The target is the bacterial thiamine biosynthesis protein ThiS.

Target sequence: MRLLLNGEERDVAGVVTIADLVTMLGLDARKVAVERNLEIAPRSSYADTALADGDRIEIVTFIGGG

Starting nanobody, numbered sequentially along its chain: QVQLVESGGGLVQPGGSLRLSCAASGFTLSDYNNGWFRQDPGKEREFVAALLKVGGLQAYADSVKGRFTISRDNAKNTLYLQMNNPKPEDTAVYYCARGDPYEVSDSASDWDYWGQGTQVTVSS

Modelled complex:
Amino acid sequence: MRLLLNGEERDVAGVVTIADLVTMLGLDARKVAVERNLEIAPRSSYADTALADGDRIEIVTFIGGG
Amino acid sequence: QVQLVESGGGLVQPGGSLRLSCAASGFTLSDYNNGWFRQDPGKEREFVAALLKVGGLQAYADSVKGRFTISRDNAKNTLYLQMNNPKPEDTAVYYCARGDPYEVSDSASDWDYWGQGTQVTVSS
């Protein structure tokens, strides 16, 4: 499927959910916030939120002392 | 040319209010993380608040939560800090800053453009 990820088009194969995307990118789900199609996705919903072709995904990573 | 210009500082009494402004030029505020920091003489800049590109999420230092509010007027390309119920320990030079839209930090060294600062003095 093709996503608009952080302003760039990207093909992602074998990705079904937000959780799969976060894992594929090598990110820690506890240290990100995800906006899907202009709505913040709750961290608890990552595993249950299916991605669709053409979805607009914005991910911010929190860095530093945490 | 990227510029940030703070204004609105001054003397305020405890329990009053003050609103700081940060006019941005050379870039669009909503494409980046926007931050407020403050600095006492001889100290490092301390994180106060951020408005994130992603989701419009807001973050606050514990010392200002519930008292300060960050906001932005996109039409004016201007960032605000509403300071309610200020305390003497809020006395500082306040700076606005631009940050990377996809990584956010409370460390001043991770922000790339800064204003010149505006003095806020809270009388004791």

All structures and binding effects described here are computed, and none has been measured.

## Design 1: Leu57 and Glu103

The first design changes the nanobody's Leu57 to Ile in CDR2 and Glu103 to Ile in CDR3, and comes out far behind the starting design in the prediction. Originally, Leu57 rests against target Ile40 and Glu103 against target Ile63. Isoleucine looks reasonable beside either hydrophobic partner, but the variant has no reliable placement on ThiS, so contacts cannot show which change is responsible. Neither is kept.

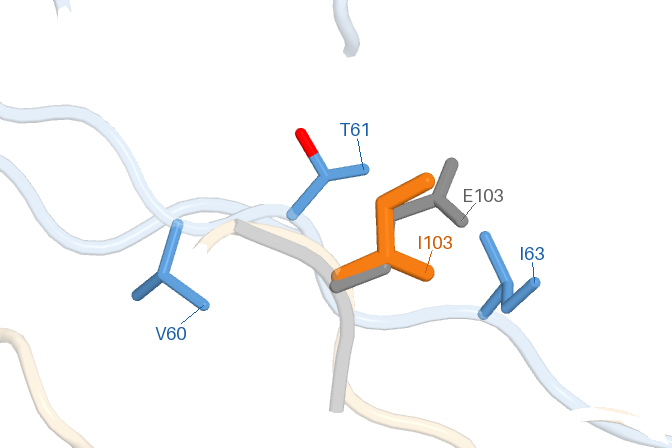
Binder Glu103 to Ile beside target Val60, Thr61 and Ile63, with the old side chain gray, the new one orange and target residues blue. Dashes in these pictures mark polar contacts in a single prediction; the description keeps to bonds found in a majority of the models.

## Design 2: Tyr102 and Val104

Changing Tyr102 to Gly and Val104 to Tyr, both in CDR3, is expected to hurt badly. Tyr102 lies against target Asn6 and Glu58, hydrogen bonding to the latter, while Val104 meets target Val60 and Phe62. Both form backbone hydrogen bonds with target Thr61, and Val104 also with Ile63. The variant's binding geometry is uncertain. Glycine may loosen this pairing, or tyrosine may fit poorly, but the effects cannot be separated.

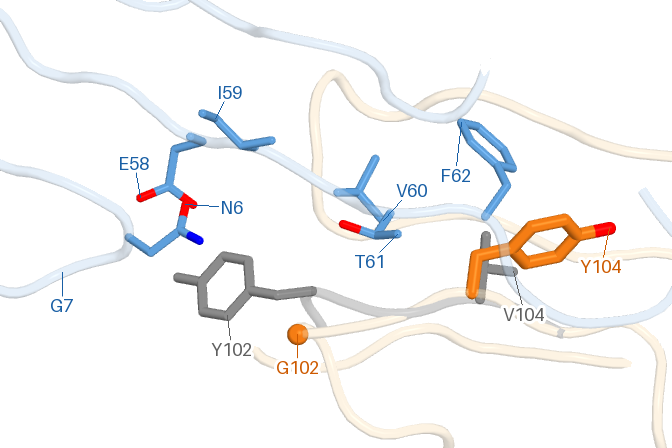
Binder Tyr102 to Gly and Val104 to Tyr, overlaid on the earlier pose, near target Asn6, Glu58, Val60, Thr61 and Phe62.

## Design 3: Glu103

On its own, Glu103 to Ile underperforms severely in silico. Where glutamate touched target Ile63, isoleucine leaves no dependable complex to inspect. This change is thus enough to produce a setback like that of design 1. A hydrophobic neighbour does not necessarily call for a hydrophobic side chain.

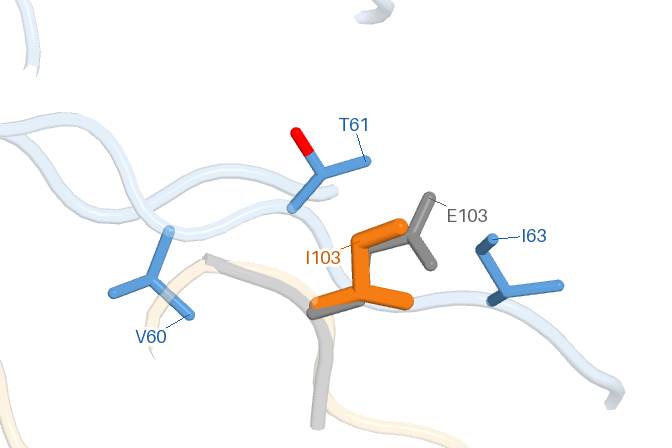
Binder Glu103 to Ile with target Val60, Thr61 and Ile63.

## Design 4: Lys53 and Leu57

With Lys53 to Trp and Leu57 to Val in CDR2, the modelled interaction gets much weaker. Lys53 forms a salt bridge with target Glu58, although it also sits near the positive target Arg56. Tryptophan removes both attraction and repulsion, and valine shortens the reach toward target Ile40. Either change could matter, since the variant cannot be placed with confidence. The starting sequence remains the best design so far.

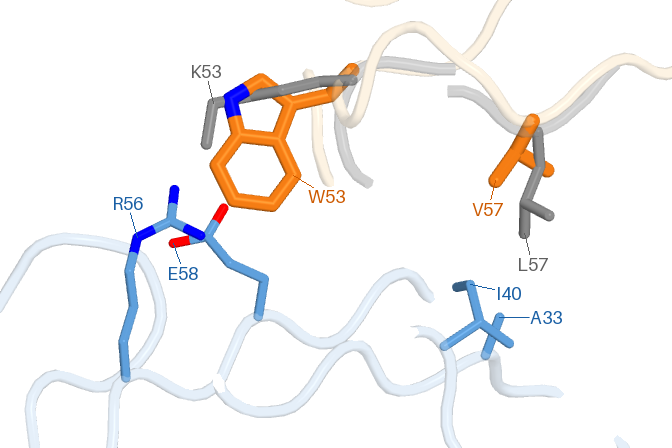
Binder Lys53 to Trp and Leu57 to Val, overlaid on the earlier pose, near target Ala33, Ile40, Arg56 and Glu58.

## Design 5: Leu57 and Val104

Pairing Leu57 to Ile with Val104 to Phe is predicted to be strongly beneficial. Ile57 keeps the contact with target Ile40. Phe104 preserves the backbone hydrogen bonds to target Thr61 and Ile63 and still meets Phe62, though it gives up valine's packing against Val60. An aromatic partner may suit target Phe62, and isoleucine's branching may suit Ile40, but neither change can take the credit alone. Both are carried forward.

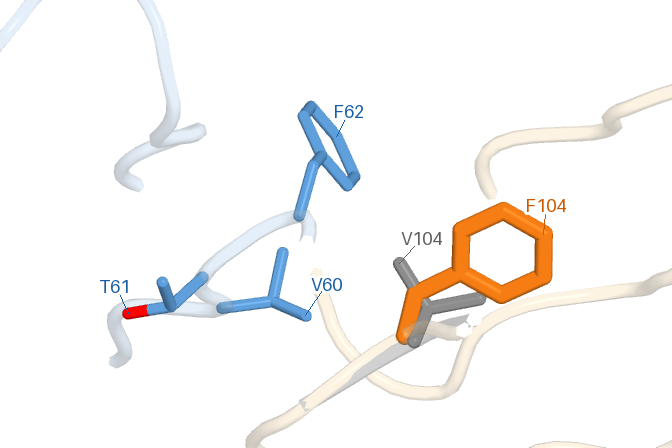
Binder Val104 to Phe beside target Val60, Thr61 and Phe62.

## Design 6: Val54

Changing Val54 to Lys in CDR2 puts the prediction far behind the best design so far. Valine sits against Glu58 and Val60 on a target strand. Lysine might seem a natural partner for that glutamate, but no trustworthy arrangement emerges. Its length, and the cost of partly burying a charge, probably suit this spot poorly.

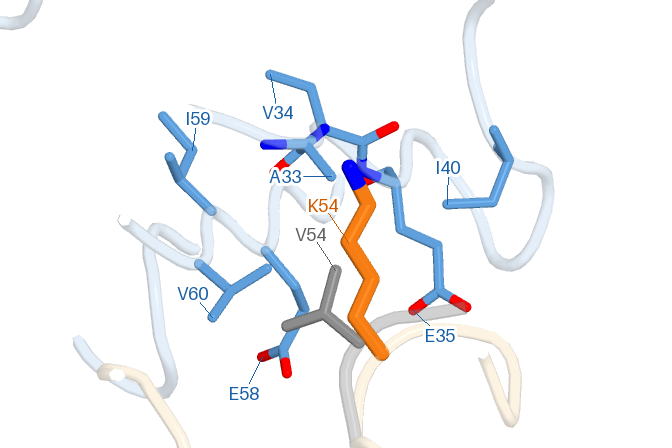
Binder Val54 to Lys, overlaid on the earlier pose, among target residues including Glu35, Glu58 and Val60.

## Design 7: Leu52 and Pro101

Together, Leu52 to Tyr in CDR2 and Pro101 to Leu in CDR3 are predicted to be highly deleterious. Leu52 makes hydrophobic contact with target Phe62, whereas Pro101 only grazes target Val60. The new contacts are too uncertain to read. Tyrosine could crowd the interface, or losing proline's rigidity could unsettle the neighbouring stretch that pairs with the target backbone.

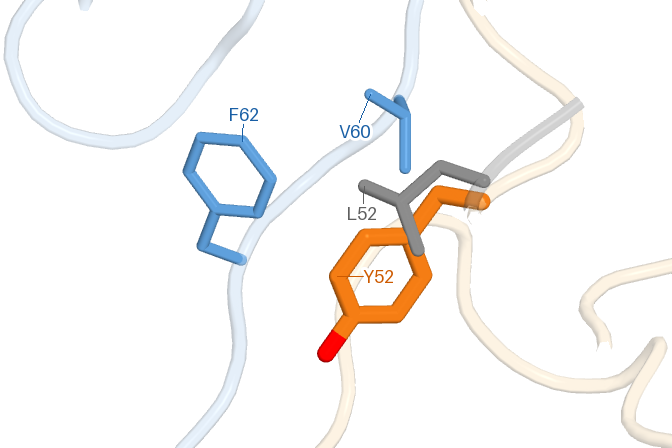
Binder Leu52 to Tyr, overlaid on the earlier pose, beside target Val60 and Phe62.

## Design 8: Gly55

Gly55 to Asp in CDR2 greatly weakens the modelled interaction. Glycine's backbone hydrogen bonds to target Glu35, and the aspartate variant finds no well-defined position on ThiS. A likely reason is that it adds a side chain where space is limited and brings a negative charge close to another.

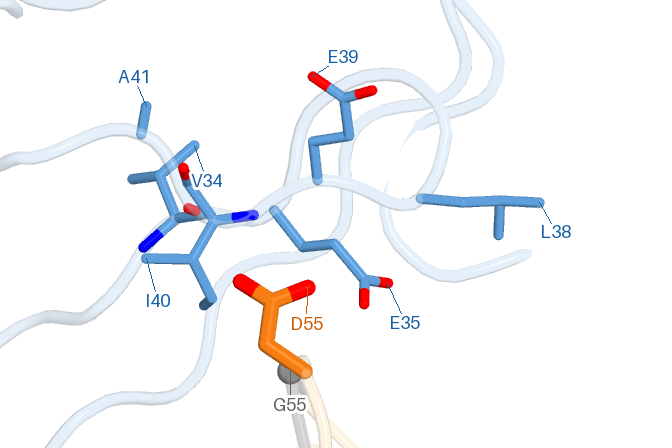
Binder Gly55 to Asp, overlaid on the earlier pose, near target residues including Glu35, Glu39 and Ile40.

## Design 9: Val54

Val54 to Met underperforms by a wide margin in silico. Methionine retains valine's contacts with target Glu58 and Val60 and also reaches Ala33, Val34, Glu35 and Ile59. However, the hydrogen bonds from binder Gly55 to target Glu35 and from binder Tyr102 to target Glu58 disappear. The longer side chain seems to gain its packing by disturbing its neighbours, which is why a change should be judged across the whole interface.

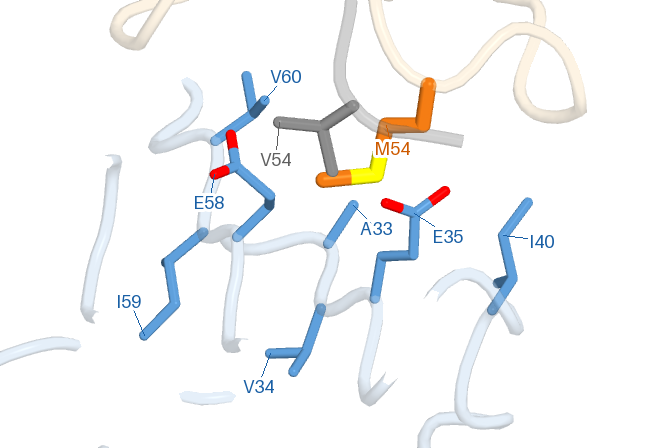
Binder Val54 to Met among target Ala33, Val34, Glu35, Ile40, Glu58, Ile59 and Val60.

## Design 10: Glu103 and Ser105

Introducing Glu103 to Phe and Ser105 to Tyr in CDR3 is expected to hurt considerably. In the best design so far, Glu103 only brushes target Val60, Thr61 and Ile63, and Ser105 lightly touches Ile63. Aromatic rings could in principle enlarge those contacts, yet no credible complex results. Losing glutamate may contribute, as in design 3, though the tyrosine could also be at fault.

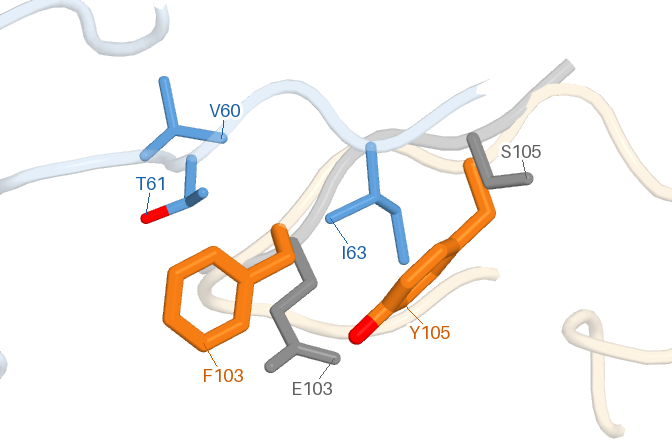
Binder Glu103 to Phe and Ser105 to Tyr, overlaid on the earlier pose, with target Val60, Thr61 and Ile63.

## Design 11: Glu103 and Phe104

This design combines Glu103 to Tyr with the reversal Phe104 to Val, and falls far behind in the prediction. It removes the ring that lay against target Phe62 and replaces a lightly contacting glutamate with a bulky residue. Both are plausible costs, but with paired changes and an unresolved binding geometry, the value of Phe104 is still not isolated.

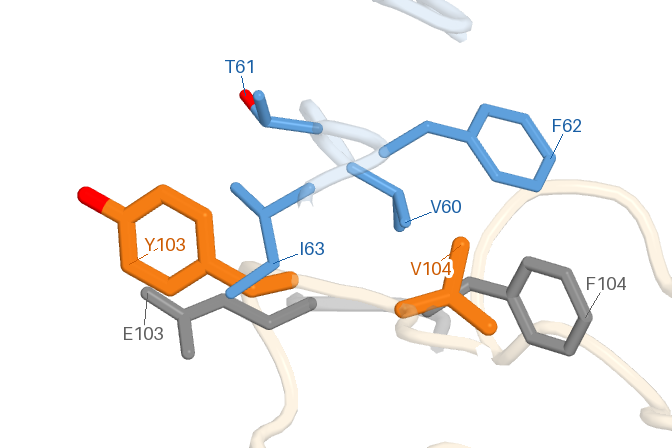
Binder Glu103 to Tyr and Phe104 to Val beside target Val60, Thr61, Phe62 and Ile63.

## Design 12: Asp110

With Asp110 to Tyr in CDR3, the modelled interaction gets stronger. Aspartate has no consistent contact with ThiS, whereas tyrosine settles against Ile63 in a target loop. Its ring probably helps by covering hydrophobic surface that the short, charged aspartate cannot. Tyr110 joins Ile57 and Phe104 in the best design so far.

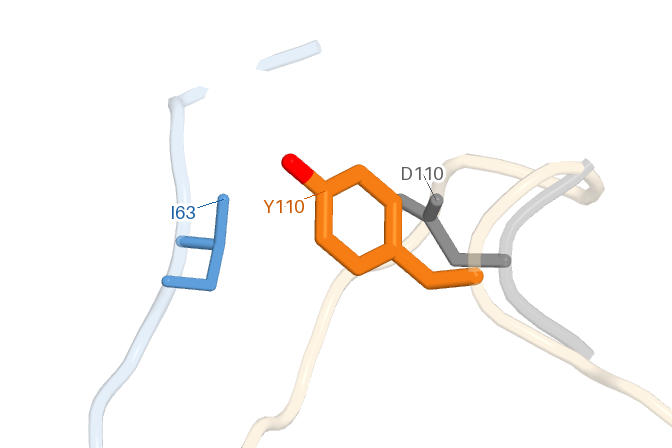
Binder Asp110 to Tyr beside target Ile63.

## Design 13: Val54

Val54 to Ile is predicted to be deleterious. Isoleucine keeps the contacts with target Glu58 and Val60 and adds Ile59, so contacts alone do not explain the decline. Taken with the larger losses for lysine and methionine, it suggests a space fitted to valine, where even one extra carbon has a cost.

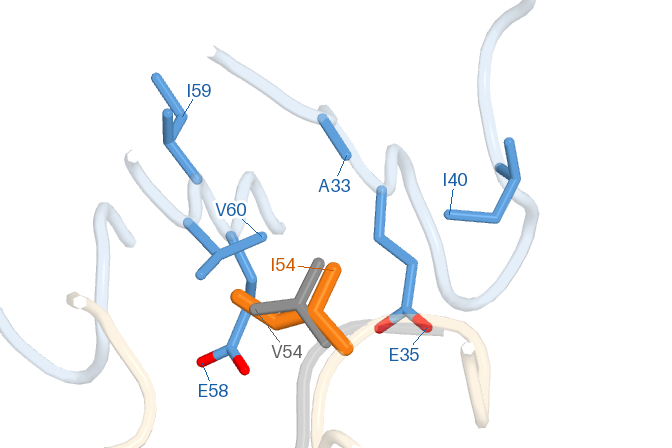
Binder Val54 to Ile among target residues including Glu58, Ile59 and Val60.

## Design 14: Gln58

Changing the binder's Gln58 to Ile in CDR2 is predicted to be about neutral. Neither side chain engages ThiS consistently, which probably explains why exchanging polar for hydrophobic matters so little. Glutamine stays.

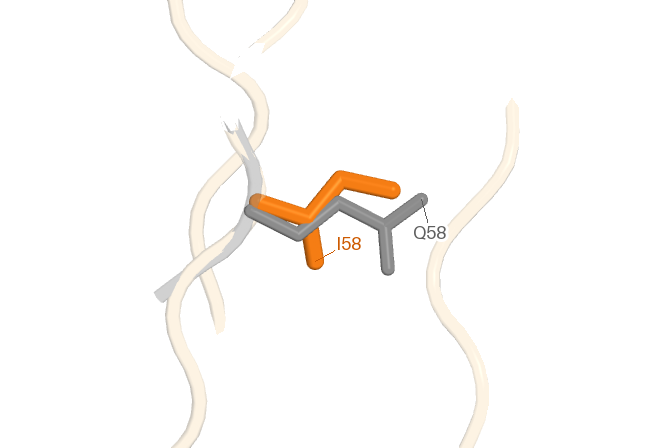
Binder Gln58 to Ile, with no target residue close enough to be drawn.

## Design 15: Gly55

Gly55 to Val comes out behind in the prediction. The backbone hydrogen bond to target Glu35 survives, and valine adds packing against target Glu35 and Ile40, so the contacts reveal no obvious loss. Since aspartate also does poorly, glycine's small size or backbone freedom may be what matters, with charge perhaps explaining aspartate's larger penalty.

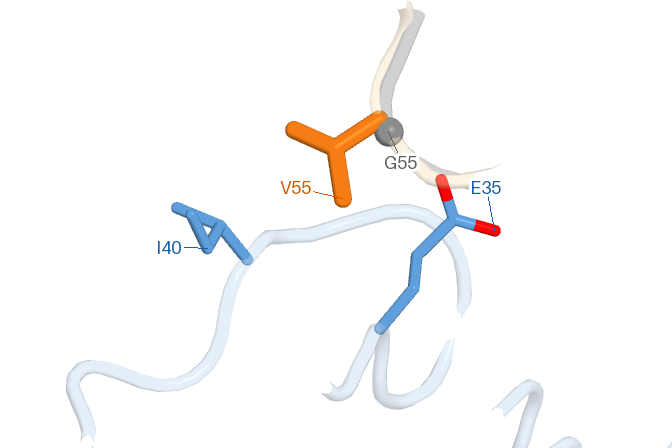
Binder Gly55 to Val beside target Glu35 and Ile40.

## Design 16: Glu103

Glu103 to Gly underperforms in silico. Glycine skims target Val60, Thr61 and Ile63 much as glutamate does, but binder Leu52 loses the contact with target Val60 that it has in the best design so far. Every design replacing Glu103 fares worse, so it may help maintain the loop's shape or a favorable polar surface despite its slight direct contact.

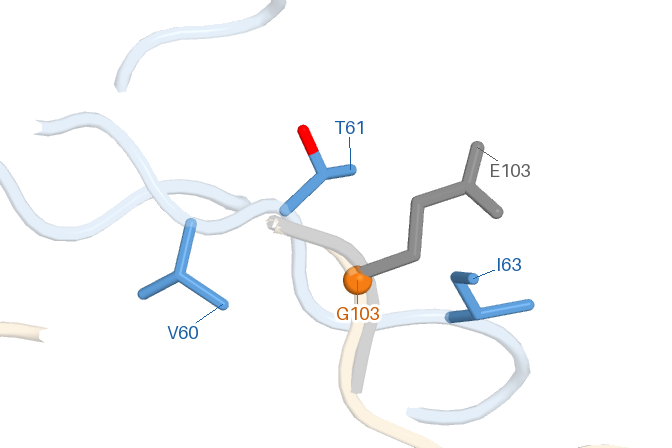
Binder Glu103 to Gly with target Val60, Thr61 and Ile63.

## What ThiS wants from a binder

The best design overall is design 12, which carries Leu57 to Ile, Val104 to Phe and Asp110 to Tyr. It far outperforms the starting nanobody in silico, and its interface is predicted with confidence.

Final sequence: QVQLVESGGGLVQPGGSLRLSCAASGFTLSDYNNGWFRQDPGKEREFVAALLKVGGIQAYADSVKGRFTISRDNAKNTLYLQMNNPKPEDTAVYYCARGDPYEFSDSASYWDYWGQGTQVTVSS

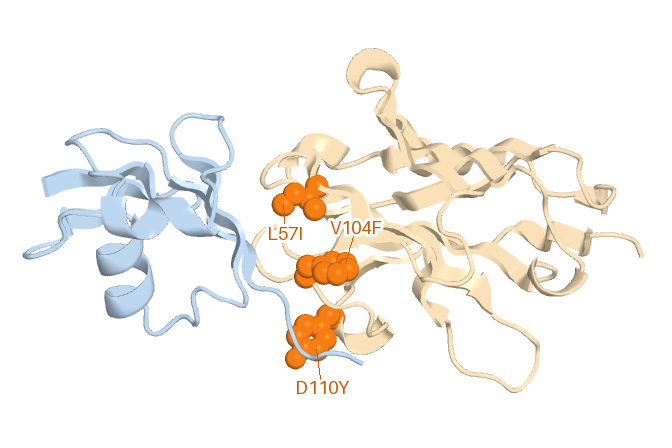
The whole final complex, with the target pale blue, the binder pale orange and side chains that differ from the start as orange spheres.

In CDR3, the predictions favor backbone pairing of binder positions 102 and 104 with target Thr61 and Ile63, surrounded by aromatic side chains. Binder Tyr102 meets target Asn6 and hydrogen bonds to Glu58, Phe104 lies against target Phe62, and Tyr110 joins the small Ser105 at target Ile63. Tyr110 is the only change shown to help the prediction by itself, while Phe104 and Ile57 are supported as a pair.

In CDR2, they favor a close fit of aliphatic side chains: Leu52 against target Val60 and Phe62, Val54 against target Glu58 and Val60, and Ile57 against target Ile40. The positive Lys53 supplies a salt bridge to target Glu58, and Gly55 a backbone hydrogen bond to target Glu35.

The predictions argue against enlarging binder Val54, giving Gly55 a side chain (especially an acidic one), or exchanging Glu103 for a hydrophobic residue or glycine. Replacing binder Leu52, Lys53, Pro101 or Tyr102 also looks risky, though that evidence comes only from paired changes. Added bulk is favored where, as at binder position 110, it reaches hydrophobic target surface and leaves the existing hydrogen bonds intact.